Q: What is the target?

A: It is the mitochondrial NADH-ubiquinone oxidoreductase 24 kDa subunit homolog C11E3.12 from Schizosaccharomyces pombe, possibly just one domain of it. The binder is a 122-residue nanobody. All structures and outcomes here are model predictions, so experiments might show something different.

Q: The target sequence is: MKPIRFFKPENLQLAKAILARYPLRFQSAALVPLLDLAQRQHGTWIPPTAMYEIASLAGVSIDYVHSLILAYPNDFFWRPKKPRVRICNSWMCQQAAEEQGNSNWDSQCRSVATKYGFDVENTGCLGNCFQGPAMWINDKIYGVNTKEKLVDIMEALTQKKN

The starting nanobody is: EVQLVESGGGLVQPGGSLRLSCAASGFTFSDYAMGWFRQAPGQEREFVALITYSGGSTEYEDSAKGRFTISRDNAKNTVYLQMNSLKPEDTGVYFCAASWGLWYDSRGYFYWGQGTQVTVSS

Co-folded model of the target and the binder:
Amino acid sequence: MKPIRFFKPENLQLAKAILARYPLRFQSAALVPLLDLAQRQHGTWIPPTAMYEIASLAGVSIDYVHSLILAYPNDFFWRPKKPRVRICNSWMCQQAAEEQGNSNWDSQCRSVATKYGFDVENTGCLGNCFQGPAMWINDKIYGVNTKEKLVDIMEALTQKKN
Amino acid sequence: EVQLVESGGGLVQPGGSLRLSCAASGFTFSDYAMGWFRQAPGQEREFVALITYSGGSTEYEDSAKGRFTISRDNAKNTVYLQMNSLKPEDTGVYFCAASWGLWYDSRGYFYWGQGTQVTVSS
């Protein structure tokens, strides 16, 4: 079976530099930094092609790599992290949307976010309601008061440039 | 098509020397670590030597240390095994193999040559 290269050329050089820090008979000590590098390259998770390359580079079985990922479930992810939006439904954010003429703001946000493939849910106060309307997109809080701004954020986060 | 082609084997007396070559094609040779394995009749392939992609580091099985030298020439896409002070126990078919990383286990290698026979006898 022909191997499939995951690492970009610059990251392959970094991976080799990481491996060079460890003894030849203990290259498995490099697994954590290699997994981190792979996840950073891919975005939010580590795909099978990266696991195969890391296993080969470090001289360990693919099962060992997979077990290591599972041992660090807060740091490494082996499935795509589904993008999500949490829309603040606090009174302050509702008032801010109504002042902009957007009495159906929650519905508009859901429509836009769903179109870009995000899961949508409501949340209470995010601690940023005075900049409202507030929402949490993935791991960051935004003050979003127009549909156009939301679309701009969604396009930037999804990297769709068609 | 990937090919690894070993050469340089033969019949030699104990204490003699042989130089094995393995010519590689069909892949980016400088991205691969290389290894030599030996297989005696009725036995599994056993690790002999390995070399990193750059040639900067090498490793040998215990009985080969001090007698064998692995080297590579990335410009010629070739890996070598210089075998000195040969013993009858060194007899077997010698295979070169390629992987991205360093593997002491034959199962970690992606590509294999067909092998070259080395026979050490008086």

Where on the target does it sit?

A: The site includes the N-terminal stretch around Pro3, a helix bearing Lys16, a loop with Leu24 and Arg25, and a helical stretch from Glu53 to Ala58 that leads into Gly59 and Val60. The nanobody's CDR1 meets Lys16, CDR2 spans Lys16, Leu24 and Arg25, and CDR3 reaches across most of the site.

Q: The starting design is our first template, and any variant that scores above the template replaces it. What does Y53H do, in CDR2?

A: It scores far below the template. The binder's Tyr53 rests against the target's Lys16, while the histidine variant has no reliable binding pose. A smaller, more polar ring may cover the lysine's hydrocarbon stem less well.

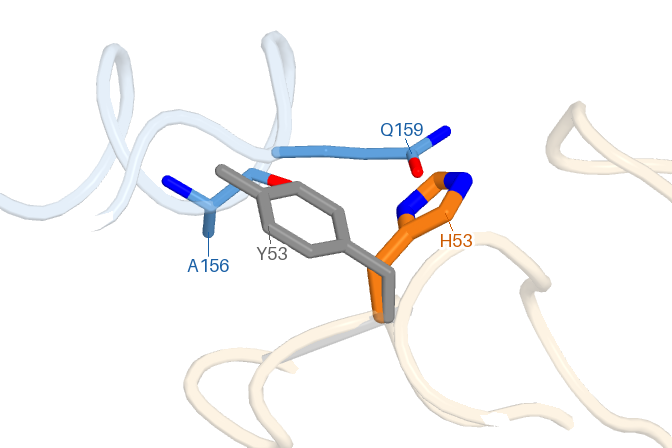
Y53H near target Ala156 and Gln159, with the old binder laid onto the new pose, the old side chain gray, the new one orange and target residues blue. Throughout, dashed lines are the polar contacts of just the one model drawn; only those that persist from model to model count as bonds in the text.

Q: What about E59Y, also in CDR2?

A: This substitution is predicted to be very damaging. The binder's Glu59 lies against the target's Leu24 and Arg25 and forms a salt bridge with the arginine. With tyrosine, the nanobody cannot be placed with confidence, plausibly because that charge pairing is gone.

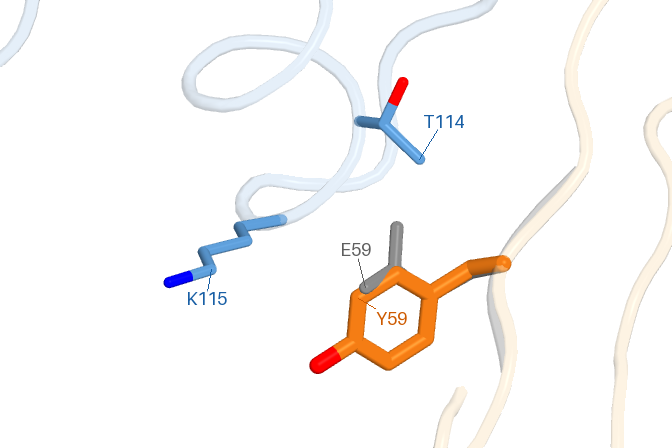
E59Y with target Thr114 and Lys115, the old binder overlaid on the new pose.

Q: How does Y53F fare?

A: It is far inferior by the score. Phenylalanine keeps the ring that meets the target's Lys16 and lacks only the hydroxyl, yet no dependable pose emerges. The tyrosine's contacts do not explain so large a drop.

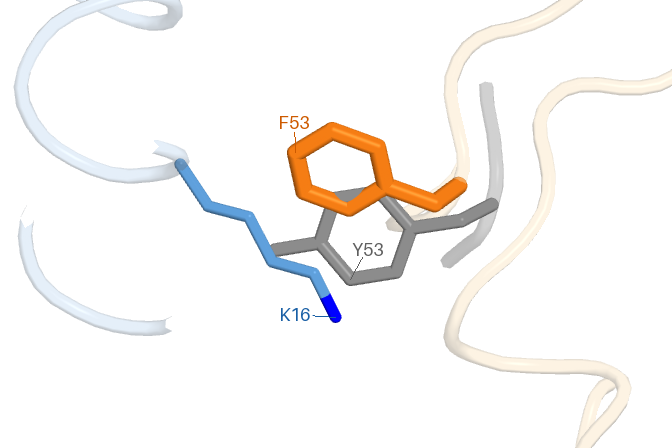
Y53F beside target Lys16.

Q: And Y53W?

A: It scores slightly above the template and takes its place. The binder's Trp53 still lies on the target's Lys16 and also reaches Leu19. Since neither histidine nor phenylalanine serves here, one inference is that the position favors a long aromatic side chain with a polar group, as both tyrosine and tryptophan have.

Elsewhere the changes are mixed. The binder's Trp100 and Phe110 pick up the target's Lys2, but Trp100 leaves target Ile4, and binder Ser99 loses its hydrogen bond to target Ser56. The binder's Lys65 also comes near the target's Arg25, a like charge.

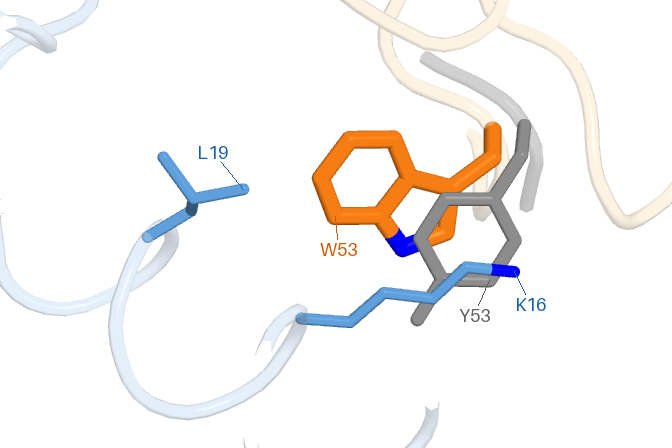
Y53W with target Lys16 and Leu19.

Q: With Trp53 carried forward, what happens with G101A in CDR3?

A: The modelled interaction gets much weaker. The binder's Gly101 makes a main-chain hydrogen bond with the backbone of the target's Ser56, and with alanine the pose becomes uncertain. Even a methyl group may crowd so close an approach, or the loop may need backbone angles that glycine adopts most easily.

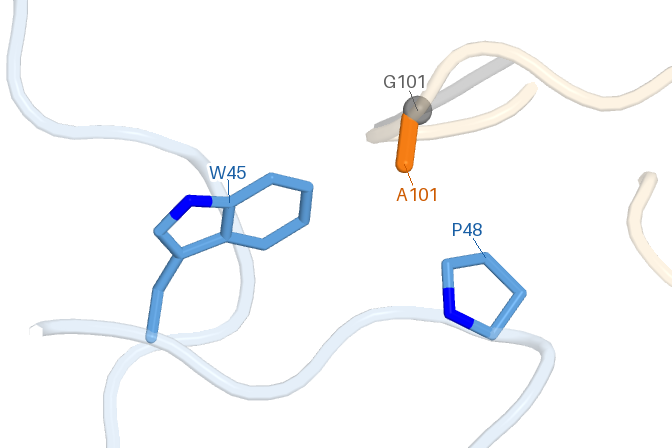
G101A with target Trp45 and Pro48, the old binder superimposed on the new pose.

Q: What does W103S do in the same loop?

A: It scores far below the template. The binder's Trp103 hydrogen-bonds to the backbone of the target's Ser56 and covers Ser56, Gly59 and Val60. Serine gives no trustworthy pose, probably because it is too small to span this patch where the helix ends.

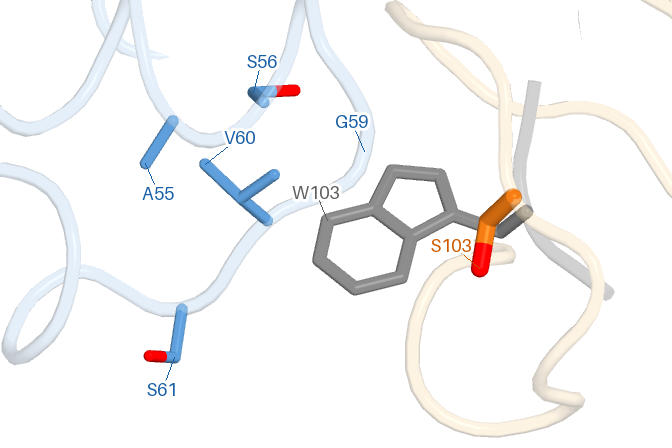
W103S among target Ala55, Ser56, Gly59, Val60 and Ser61.

Q: And Y111D, at the end of CDR3?

A: That step is predicted to be highly damaging. In the template, the binder's Tyr111 only grazes the target's Lys2, so lost contact hardly explains why the aspartate variant lacks a convincing pose. The ring might instead support the shape of CDR3.

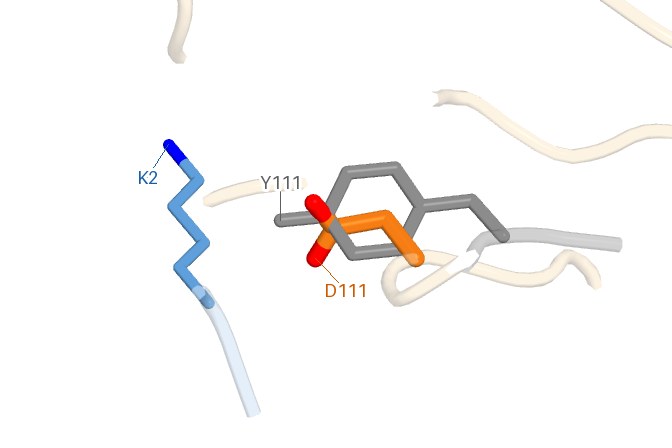
Y111D next to target Lys2.

Q: Moving to CDR1, how does D31S compare?

A: It is much inferior by the score. The binder's Asp31 forms a salt bridge with the target's Lys16, and with serine the placement is unreliable. A neutral hydroxyl is presumably a poor replacement for a carboxylate facing the lysine's positive tip.

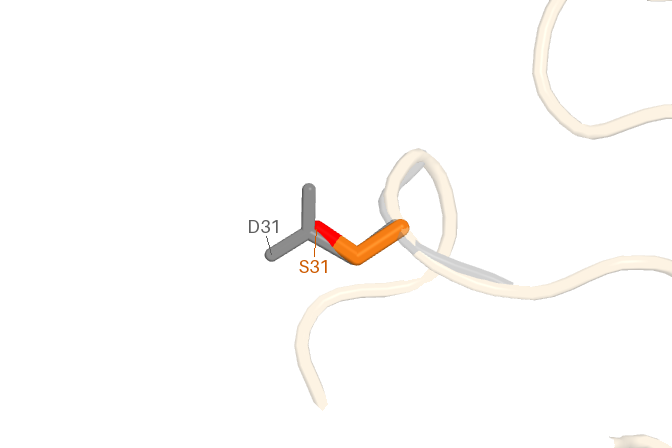
D31S, with the old binder laid onto the new pose and no target residue near enough to draw.

Q: What comes of E59D in CDR2?

A: The modelled interaction gets much stronger, and this variant becomes the template. The binder's Asp59 keeps the salt bridge to the target's Arg25 while giving up the glutamate's packing against Leu24 and Arg25. Aspartate is one methylene shorter, so it may hold the charge at a better distance with less flexibility to lose. The contacts alone do not account for the size of the gain.

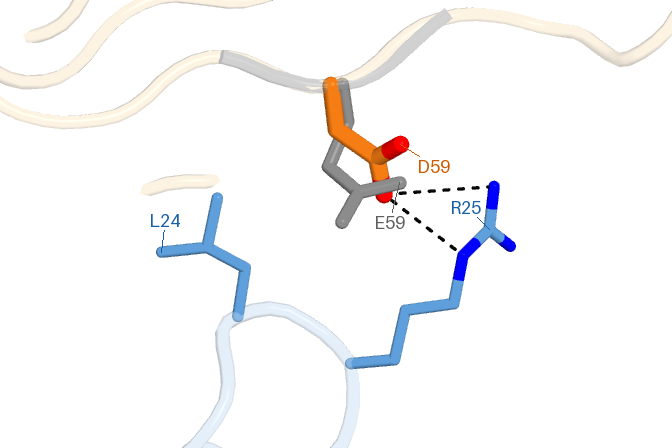
E59D with target Leu24 and Arg25.

Q: The template now has Y53W/E59D. What does D59Q do?

A: It scores far below that template. Glutamine can form hydrogen bonds but cannot replace the aspartate's salt bridge with the target's Arg25, and the pose is left in doubt. Taken with the tyrosine result, this suggests that binder position 59 needs a negative charge.

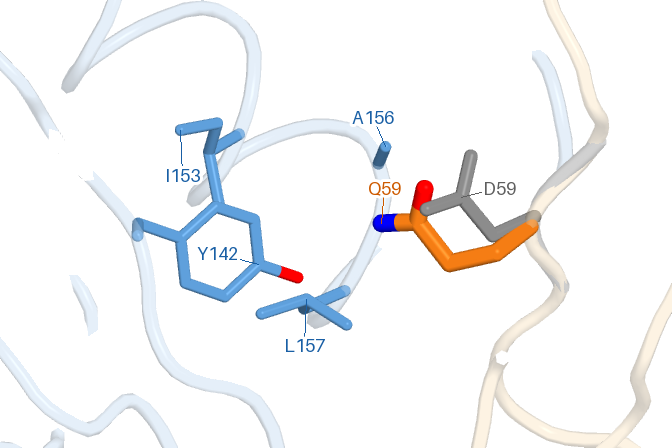
D59Q with target Tyr142, Ile153, Ala156 and Leu157, the old binder overlaid on the new pose.

Q: How about L50S, at the start of CDR2?

A: It is predicted to be tolerated, scoring about level, and the template keeps Leu50. That leucine only brushes the target's Leu24, and serine makes no lasting contact with the target. The binder's Ser99 regains its hydrogen bond to target Ser56, and binder Trp100 gains contact with target Leu57, without a net benefit. Position 50 seems to contribute little to the interface.

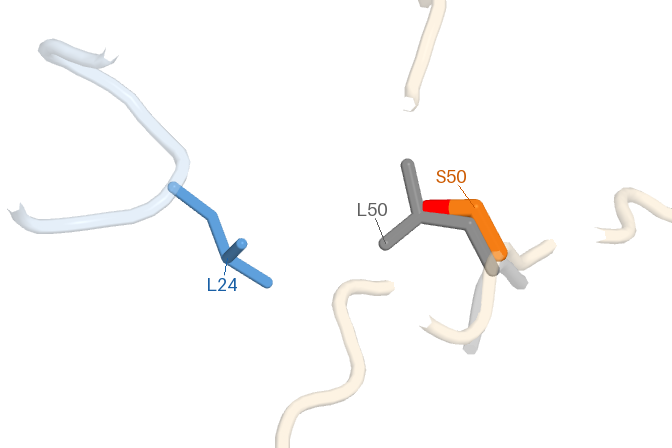
L50S near target Leu24.

Q: What is the result of F110N in CDR3?

A: It is predicted to be advantageous and joins the template. The binder's Phe110 lies against the target's Lys2 and Pro3, whereas Asn110 hydrogen-bonds to the backbone of target Met1 through both its main chain and its side chain. An amide may suit the exposed peptide groups of a chain end better than a nonpolar ring does.

Other contacts shift and may contribute. The binder's Tyr32 now meets target Pro3, and binder Trp100 trades target Lys2 and Ser56 for Leu12. The binder's Asp31 exchanges its salt bridge with target Lys16 for a hydrogen bond from its own backbone.

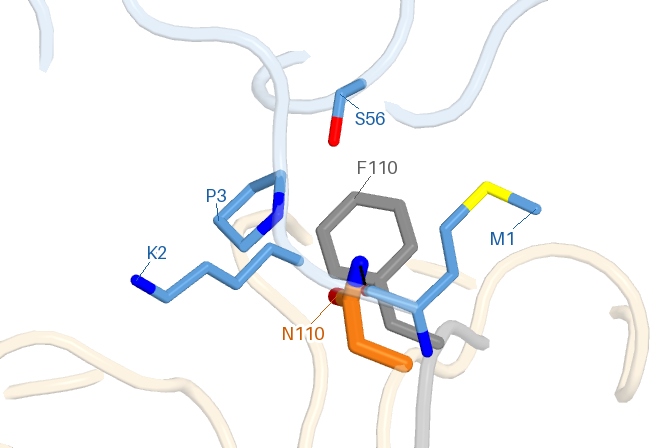
F110N with target Met1, Lys2, Pro3 and Ser56.

Q: On the Y53W/E59D/F110N template, what does L102W do in CDR3?

A: The modelled interaction gets far weaker. In this template, the binder's Leu102 sits against the target's Gln27 and shares a backbone hydrogen bond with target Leu57. Tryptophan yields no reliable pose. Its bulk may not fit there and could push the two backbones apart.

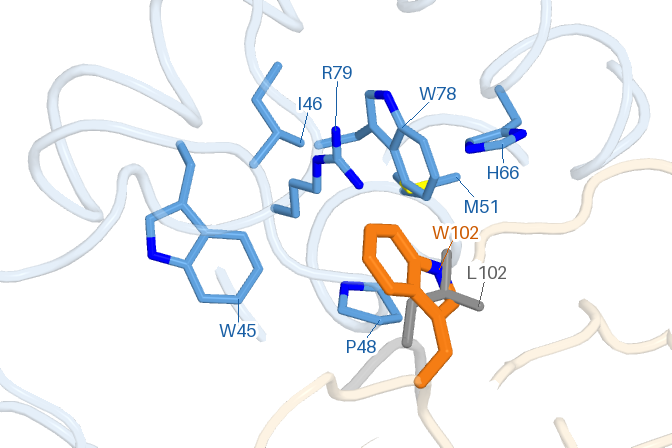
L102W with target Trp45, Ile46, Pro48, Met51, His66, Trp78 and Arg79, the old binder superimposed on the new pose.

Q: And S57Y, in CDR2?

A: By the score it is far inferior. The binder's small Ser57 fits against the target's Leu24, while the tyrosine variant cannot be confidently positioned. An aromatic ring can pair well with leucine, but there may be too little room for one here.

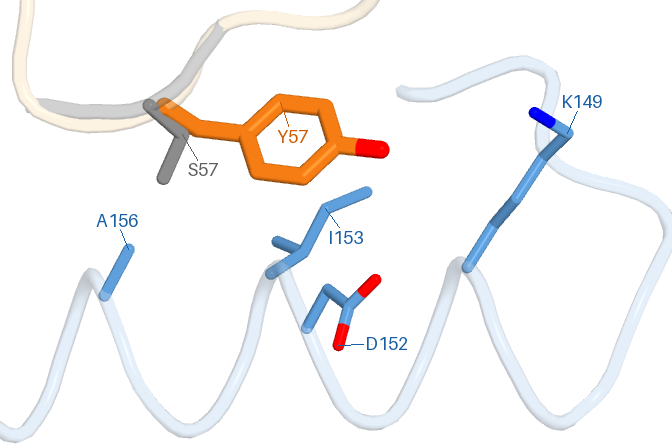
S57Y with target Lys149, Asp152, Ile153 and Ala156, the old binder laid onto the new pose.

Q: Which design ranks highest overall?

A: The one carrying Y53W/E59D/F110N, which scores far above the start and has a confidently predicted interface. Its sequence is: EVQLVESGGGLVQPGGSLRLSCAASGFTFSDYAMGWFRQAPGQEREFVALITWSGGSTDYEDSAKGRFTISRDNAKNTVYLQMNSLKPEDTGVYFCAASWGLWYDSRGYNYWGQGTQVTVSS

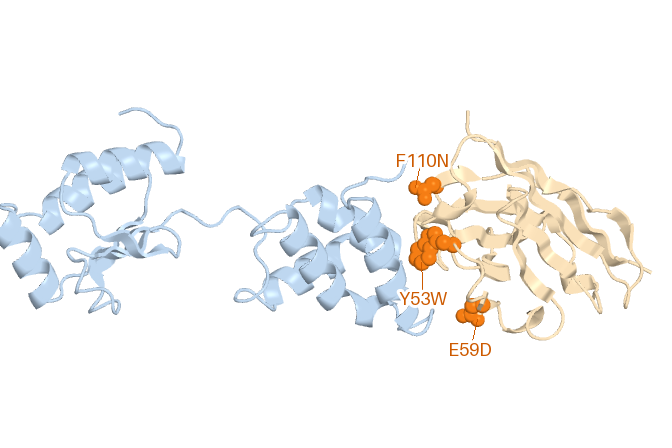
The whole final complex, with the target pale blue, the binder pale orange and the side chains changed by Y53W/E59D/F110N as orange spheres.

Q: So what does this target want from a binder?

A: The predictions favor acidic residues facing the site's positive charges. At binder position 59, opposite target Arg25, aspartate ranks well above glutamate. Aspartate also ranks above serine at binder position 31, near target Lys16, although that comparison comes from a template with a salt bridge the final design lacks.

They favor large aromatics where there is surface to cover: binder Trp53 on target Lys16, with tyrosine close behind, and binder Trp103 over target Ser56, Gly59 and Val60. The binder's Trp100 spans target Pro3, Arg5, Leu12 and Leu57 and hydrogen-bonds to Glu53, though no substitution tests it. At binder position 110, they prefer an asparagine that can bond to the target's N-terminal backbone, while position 50 accepts leucine or serine.

On the binder, the predictions argue against removing either acid, putting histidine or phenylalanine at 53, or shrinking Trp103 to serine. They also disfavor added bulk at Ser57, Gly101 and Leu102, and aspartate in place of Tyr111, even though that tyrosine makes little contact with the target.